User: How does a nanobody grip a site that mixes aromatic and aliphatic side chains with polar loops and a lysine? The target is a ricin B lectin domain-containing protein from Tulosesus angulatus.

Target sequence: MGFNDPQVIKNIAFGNRVADLKADEINAPVIGWTFNGGANQQWTLEPEHGKEYKISTTADGNVVYVSSKDPAAGDNLTVGGESSVYTVQEYNGFYHLAPPNSISIDAEDGTILYWTLSNAANGTKITLKPANNTVNQLWALNAA

Starting nanobody: EVQLVESGGGLVQAGGSLRLSCVASGIPIKNLALAWYRQPPGNERDWVATIFLPLYLLADSVKGRFTVSRDNAKNTLYLQMNSLEPEDTATYYCWDVEREIWGQGTLVTVSS

Structure prediction before any mutation:
Amino acid sequence: MGFNDPQVIKNIAFGNRVADLKADEINAPVIGWTFNGGANQQWTLEPEHGKEYKISTTADGNVVYVSSKDPAAGDNLTVGGESSVYTVQEYNGFYHLAPPNSISIDAEDGTILYWTLSNAANGTKITLKPANNTVNQLWALNAA
Amino acid sequence: EVQLVESGGGLVQAGGSLRLSCVASGIPIKNLALAWYRQPPGNERDWVATIFLPLYLLADSVKGRFTVSRDNAKNTLYLQMNSLEPEDTATYYCWDVEREIWGQGTLVTVSS
Repeated sequence: MGFNDPQVIKNIAFGNRVADLKADEINAPVIGWTFNGGANQQWTLEPEHGKEYKISTTADGNVVYVSSKDPAAGDNLTVGGESSVYTVQEYNGFYHLAPPNSISIDAEDGTILYWTLSNAANGTKITLKPANNTVNQLWALNAA
Repeated sequence: EVQLVESGGGLVQAGGSLRLSCVASGIPIKNLALAWYRQPPGNERDWVATIFLPLYLLADSVKGRFTVSRDNAKNTLYLQMNSLEPEDTATYYCWDVEREIWGQGTLVTVSS
């Protein structure tokens, strides 16, 4: 499945919360925020191999990439010049987003990590957590 | 067009139980991601649960007391509320997550 336009990445658990680059912070975190259509809520999915994508947005006119270097449970998602490749895995019309190397270092049993939003409060950081069969690890990708 | 209609609200004593229904039309309910929200009197709407079975999530304040289920033949989502407390008093709304469509709401009043 191709994503030719920038995407709004909407959390299924909390409805009107989307992945948002928090403006004006160095090593800015990716957070959940009320949808407003701003450029910092629009993400480019650059295809790599199969279902793998680099995920980027712009900050002050510069392209910045989501990165999960040595991904571990509990890690925040941050952006910068370095990129990671994320698996965008379809689940019945929605998506799970997994960091590089689908076997988590923290998962002694090989449990995969997913992008997770833990609550609806604006500014809540999106984190990597083991797959737990809950809707807060499920995302809609909507062309902006 | 998706439409959502809630029912089952009413007056109940603390410790009691009540089951709310959200009847969906326009699309089979198994294909909908639906949420329950509640609005206590004089307050903002608070998230209660989101359901895309078998996946779901409940707010911490209702875990162990509320459960969710659906009946695909009736195109209906249920919120089973047990061990009700006066703090559960609110208008309860069903919400289509993707289409951002609200139902009309159903009032639950829990008396002490």

Reply: It has to cover greasy surface without leaving buried polar groups unpartnered. All structures and binding effects here are computed, not measured. Numbering is sequential along each chain, with no antibody scheme. Swaps are always in the nanobody, and each trial is compared with the parent sequence, the best design so far.

User: What about F to W at position 52 and Y to H at 56 in CDR2, with V to K at 97 in CDR3?

Reply: A large loss is predicted. In the parent sequence, F52 lies against target Y91, N92, F94 and L138, Y56 grazes the target, and V97 touches target I12 while its backbone hydrogen-bonds to target K10. The variant has no reliable placement, so extra bulk and charge are only suspects.

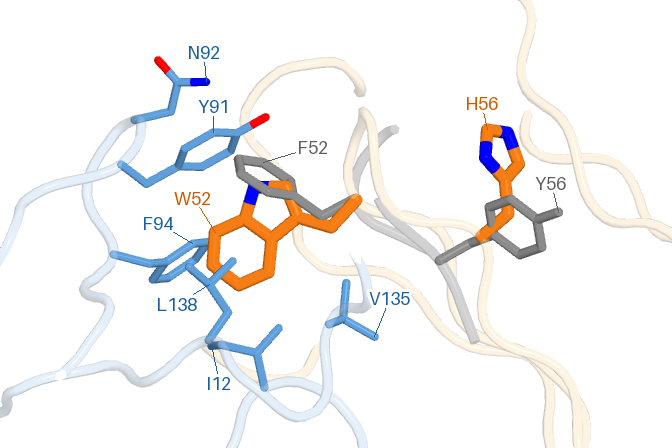
F to W at 52 and Y to H at 56, overlaid on the parent pose near target Y91 and F94, with old side chains gray, new ones orange and target residues blue. Throughout, dashed lines are the polar contacts of just the one model drawn; only those that persist from model to model count as bonds in the text.

User: And L to M at 55, Y to R at 56 and E to Q at 100?

Reply: That scores far below the parent sequence. CDR2's L55 rests on target Y91 and N133, and CDR3's E100 forms a salt bridge with target K10, which neutral glutamine cannot do. With no dependable complex, the cause stays open.

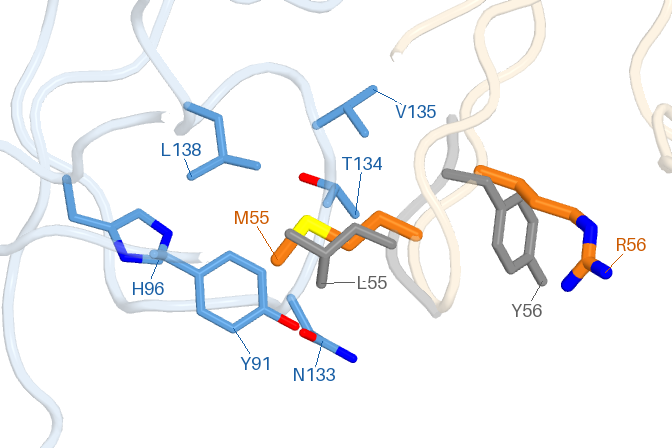
L to M at 55 and Y to R at 56, near target Y91 and N133.

User: T to I at 50, F to M at 52 and L to N at 55?

Reply: These CDR2 swaps are predicted to be very damaging. T50 hydrogen-bonds to the backbone of target A13 and nestles against A13 and V135. Isoleucine lacks its hydroxyl, but the other swaps alter contacts too, and no clear binding mode emerges.

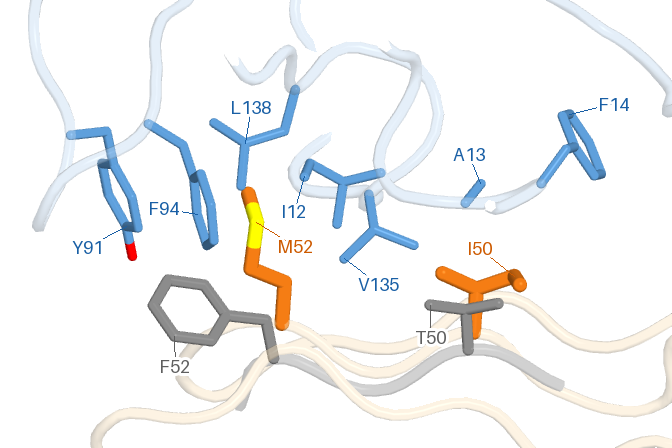
F to M at 52 and T to I at 50, overlaid on the parent pose near target A13 and F94.

User: L to K at 57 alone?

Reply: It is expected to be a weaker binder. This CDR2 leucine touches target T134 and N136, whereas lysine touches F14 and N136. Losing T134, or bringing charge beside an aromatic patch, may be the cost.

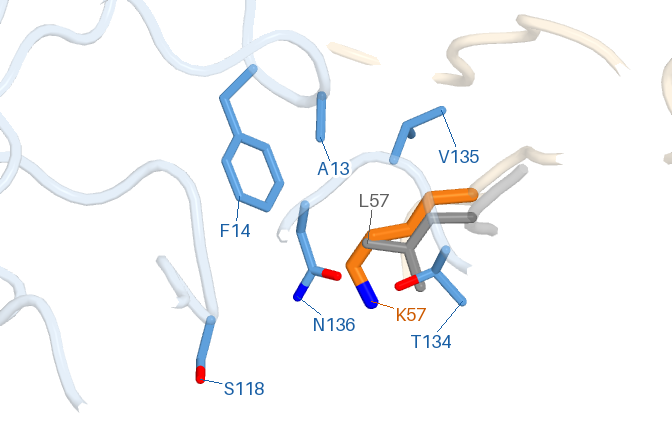
L to K at 57, near target F14, T134 and N136.

User: T to P at 50, V to I at 97 and E to D at 100?

Reply: The trio is predicted to diminish binding sharply, and its position on the target is uncertain. Proline cannot donate a hydrogen bond to target A13, isoleucine adds bulk by I12, and aspartate has less reach toward K10. Any could contribute.

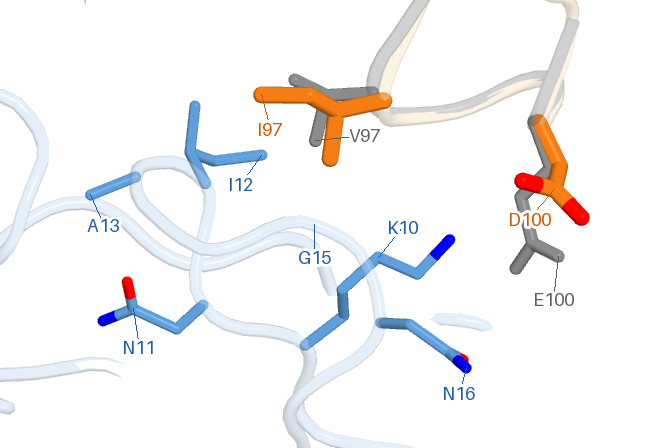
V to I at 97 and E to D at 100, overlaid on the parent pose near target K10 and I12.

User: T to V at 50, L to I at 57 and W to Y at 95?

Reply: The variant scores far lower, without a trustworthy placement. CDR3's W95 only brushes target G15, and isoleucine reshapes the contact with T134 and N136. Valine mimics threonine's shape without its hydroxyl, which hints that the hydrogen bond matters.

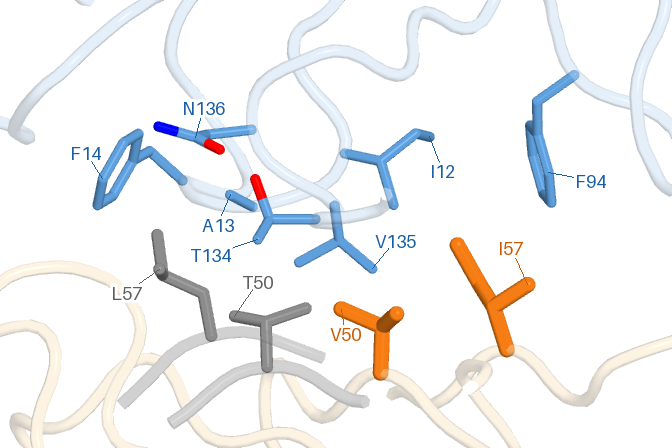
T to V at 50 and L to I at 57, near target A13 and N136.

User: Just T to M at 50?

Reply: That is a large predicted loss, and this swap alone leaves no convincing complex. Methionine is longer and has no hydroxyl for target A13, so the spot probably needs threonine's small size, its hydrogen bond, or both.

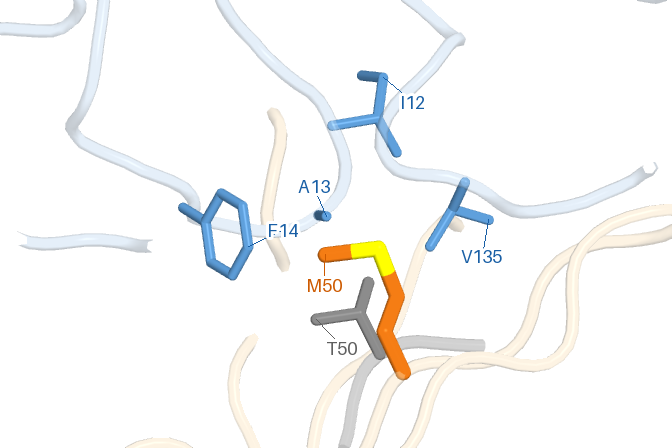
T to M at 50, overlaid on the parent pose near target A13 and V135.

User: T to V at 50, F to L at 52 and Y to D at 56?

Reply: A much weaker binder is expected. The hydroxyl facing target A13 goes, as does the ring against Y91 and F94, and a charge arrives at the interface's edge. No reliable structure separates these effects.

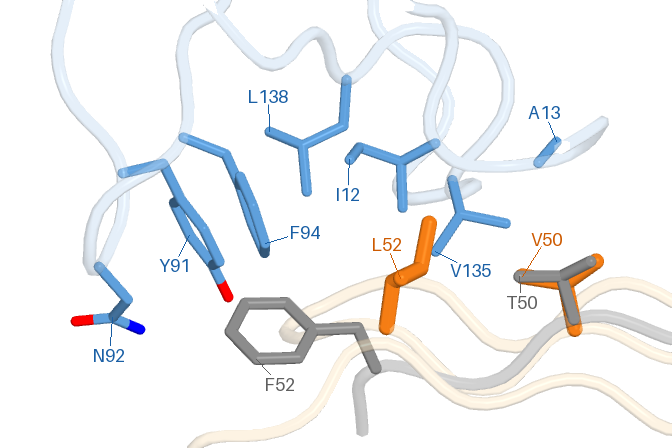
F to L at 52 and T to V at 50, overlaid on the parent pose near target A13 and F94.

User: L to G at 53, P to E at 54 and L to F at 55, all in CDR2?

Reply: This is predicted to be advantageous and becomes the parent sequence. F55 keeps leucine's contacts with target Y91 and N133 and adds T134, V135 and L138, while G53 and E54 only graze Y91. Broader coverage may help, as may a more flexible loop, but no swap is isolated.

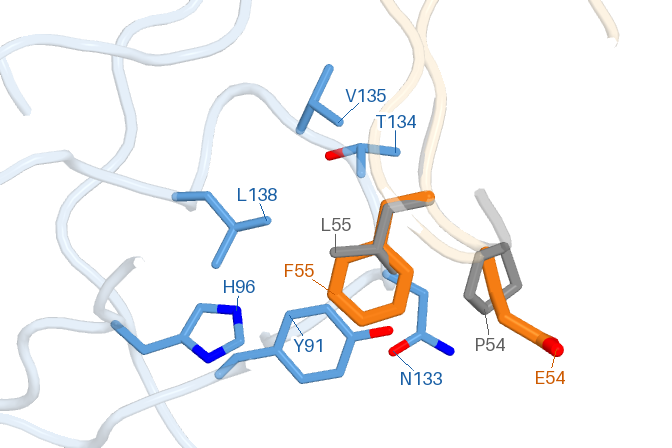
L to F at 55 and P to E at 54, near target Y91, V135 and L138.

User: E to M at 98, in CDR3?

Reply: It is predicted to boost binding and is carried forward. In the current parent sequence, E98 touches target F94, hydrogen-bonds to N142, and holds K10 by a salt bridge and a backbone hydrogen bond. Methionine gives up those bonds and lies against F94 and A140. This patch apparently values nonpolar cover over a carboxylate, which is costly to strip of water.

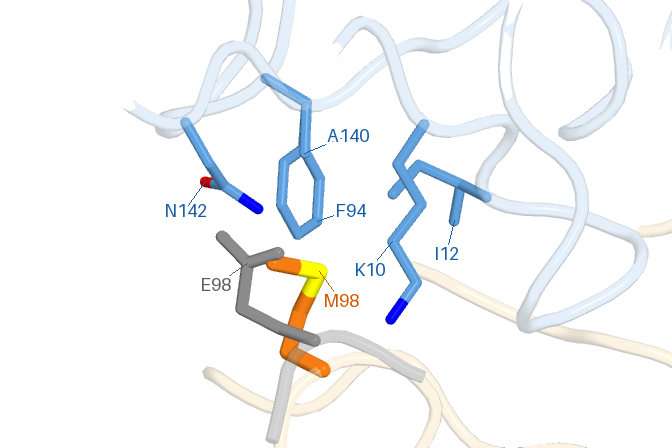
E to M at 98, near target K10, F94 and A140.

User: K to S at 30, F to M at 52 and G to L at 53?

Reply: The combination scores below the parent sequence. Position 30, in CDR1, makes no lasting contact either way. L53 reaches target Y91 and N92, and E54 gains a hydrogen bond to Y91. However, M52 keeps only F94 of the ring's partners, and the nanobody's A33 loses F94. The missing ring is a plausible cause.

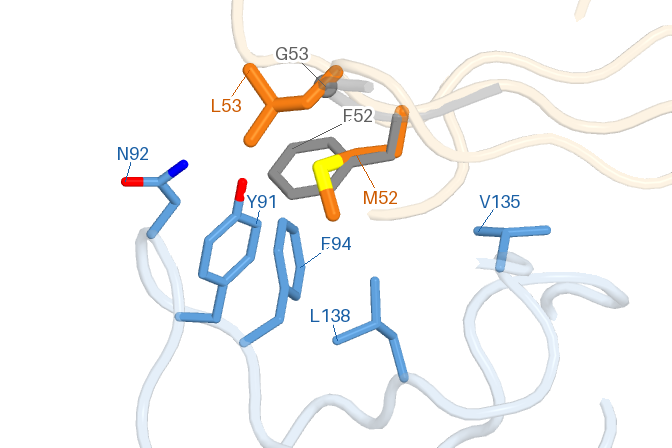
F to M at 52 and G to L at 53, near target Y91, N92 and F94.

User: L to T at 32, G to L at 53 and F to L at 55?

Reply: A gain is predicted, making this the parent sequence. L53 again meets target Y91 and N92, and E54 hydrogen-bonds to Y91, but now F52 stays and also reaches L138. L55 keeps all of phenylalanine's partners except T134, so a ring seems unnecessary there. CDR1's position 32 has no steady contact before or after, so contacts cannot explain any share it has.

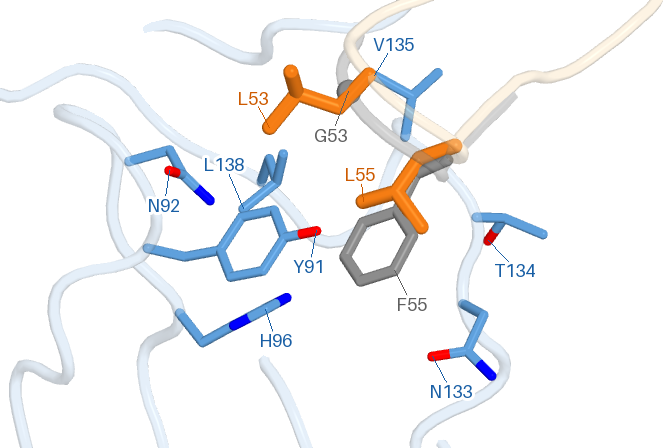
F to L at 55 and G to L at 53, near target Y91, N92 and L138.

User: F to H at 52, E to P at 54 and M to E at 98?

Reply: Together they are predicted to be severely damaging. H52 hydrogen-bonds to the backbone of target N92 but loses Y91 and L138. P54 drops the bond to Y91, and L53 comes away from Y91 and N92. E98 keeps only F94, whereas methionine also touches K10 and A140 in this parent sequence.

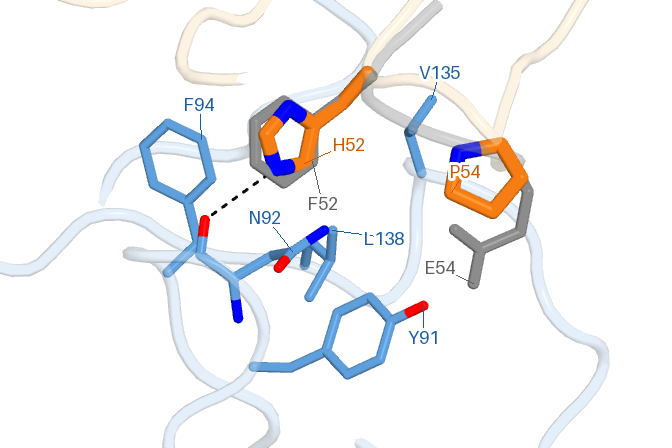
F to H at 52 and E to P at 54, near target Y91 and N92.

User: T to F at 50, E to N at 54 and L to I at 55?

Reply: That scores far lower, with no credible placement. A bulky ring replaces the hydroxyl at target A13, perhaps crowding it, though both other swaps alter residues that contact Y91.

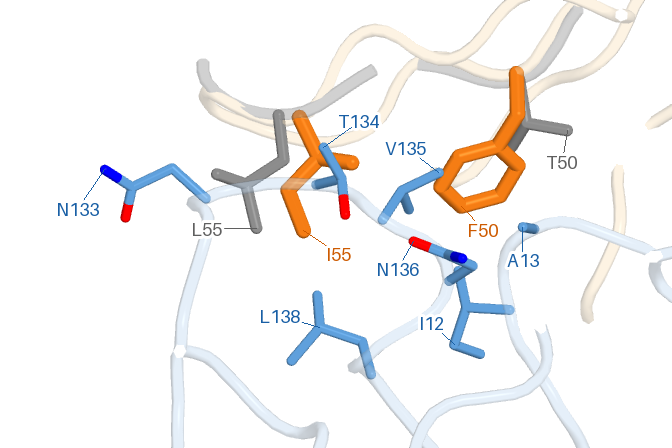
L to I at 55 and T to F at 50, overlaid on the parent pose near target A13 and V135.

User: T to A at 32, E to P at 54 and M to E at 98?

Reply: The predicted loss is large, even with F52 intact. Position 32 stays out of contact. E98 hydrogen-bonds to target N142 but loses K10 and A140. With P54, the bond to Y91 disappears and L53 again disengages, suggesting that proline holds the loop in a less suitable shape.

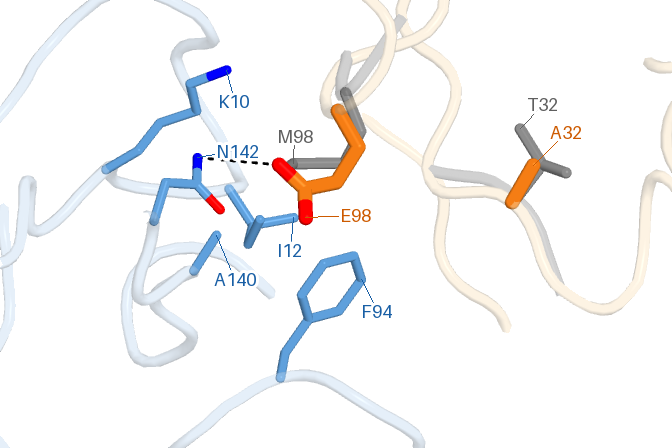
M to E at 98 and T to A at 32, in a view showing target F94, A140 and N142.

User: L to Q at 55, W to N at 95 and V to Y at 97?

Reply: These are predicted to diminish binding. Polar Q55 touches target N133 and T134 but leaves Y91, V135 and L138, and N95 loses the faint G15 contact. Y97 lies against target K10, I12 and G15, yet its backbone bond and E100's salt bridge to K10 both vanish. Either region could be responsible.

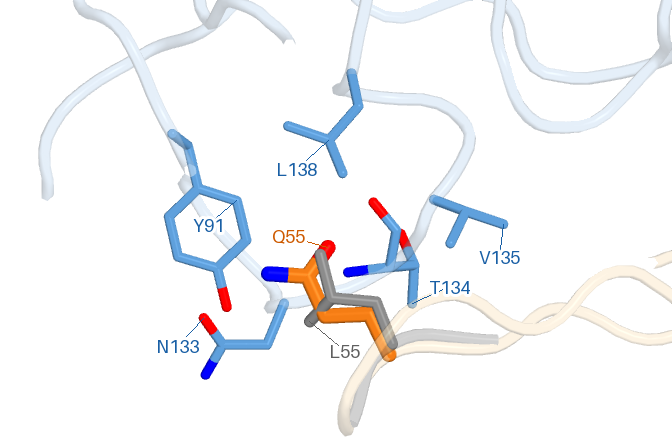
L to Q at 55, near target Y91, N133 and T134.

User: T to L at 50, L to V at 55 and M to W at 98?

Reply: Expect a far weaker binder, with no well-defined complex. Leucine removes the hydroxyl by target A13, valine has less reach toward Y91, and tryptophan adds bulk by F94. Tryptophan cannot be judged separately here.

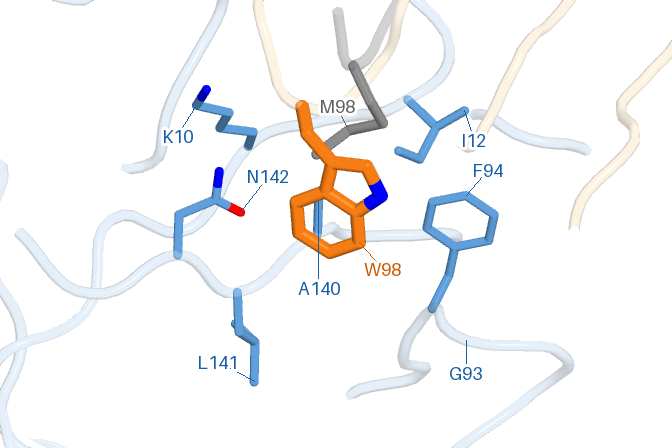
M to W at 98, near target K10, F94 and A140.

User: Which design is best, and what does this target want?

Reply: The design that gained T32 scores far above the start and has a confidently predicted interface. Its net swaps are L to T at 32, P to E at 54 and E to M at 98.

Final nanobody: EVQLVESGGGLVQAGGSLRLSCVASGIPIKNTALAWYRQPPGNERDWVATIFLELYLLADSVKGRFTVSRDNAKNTLYLQMNSLEPEDTATYYCWDVMREIWGQGTLVTVSS

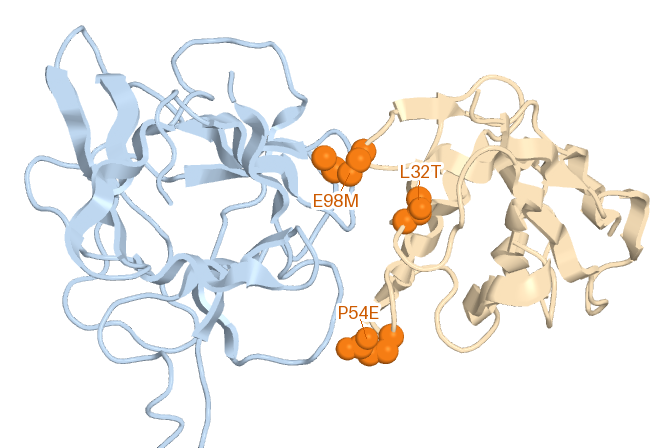
The final complex, with the target pale blue, the nanobody pale orange and side chains that differ from the start as orange spheres.

The predictions favor threonine at 50, bonded to the backbone of target A13. Framework W47 and Y37 also bond to that loop's backbone, though neither is varied. Around target Y91, F94 and L138, they favor phenylalanine at 52, leucine at 53, glutamate at 54 and leucine or phenylalanine at 55, on evidence from combined swaps. Leucine suits 57, methionine at 98 covers target F94 and A140, and V97 and E100 hold target K10.

They argue most firmly against replacing T50, putting lysine at 57 or returning glutamate to 98. More tentatively, they disfavor losing F52, proline at 54 and polar side chains at 55.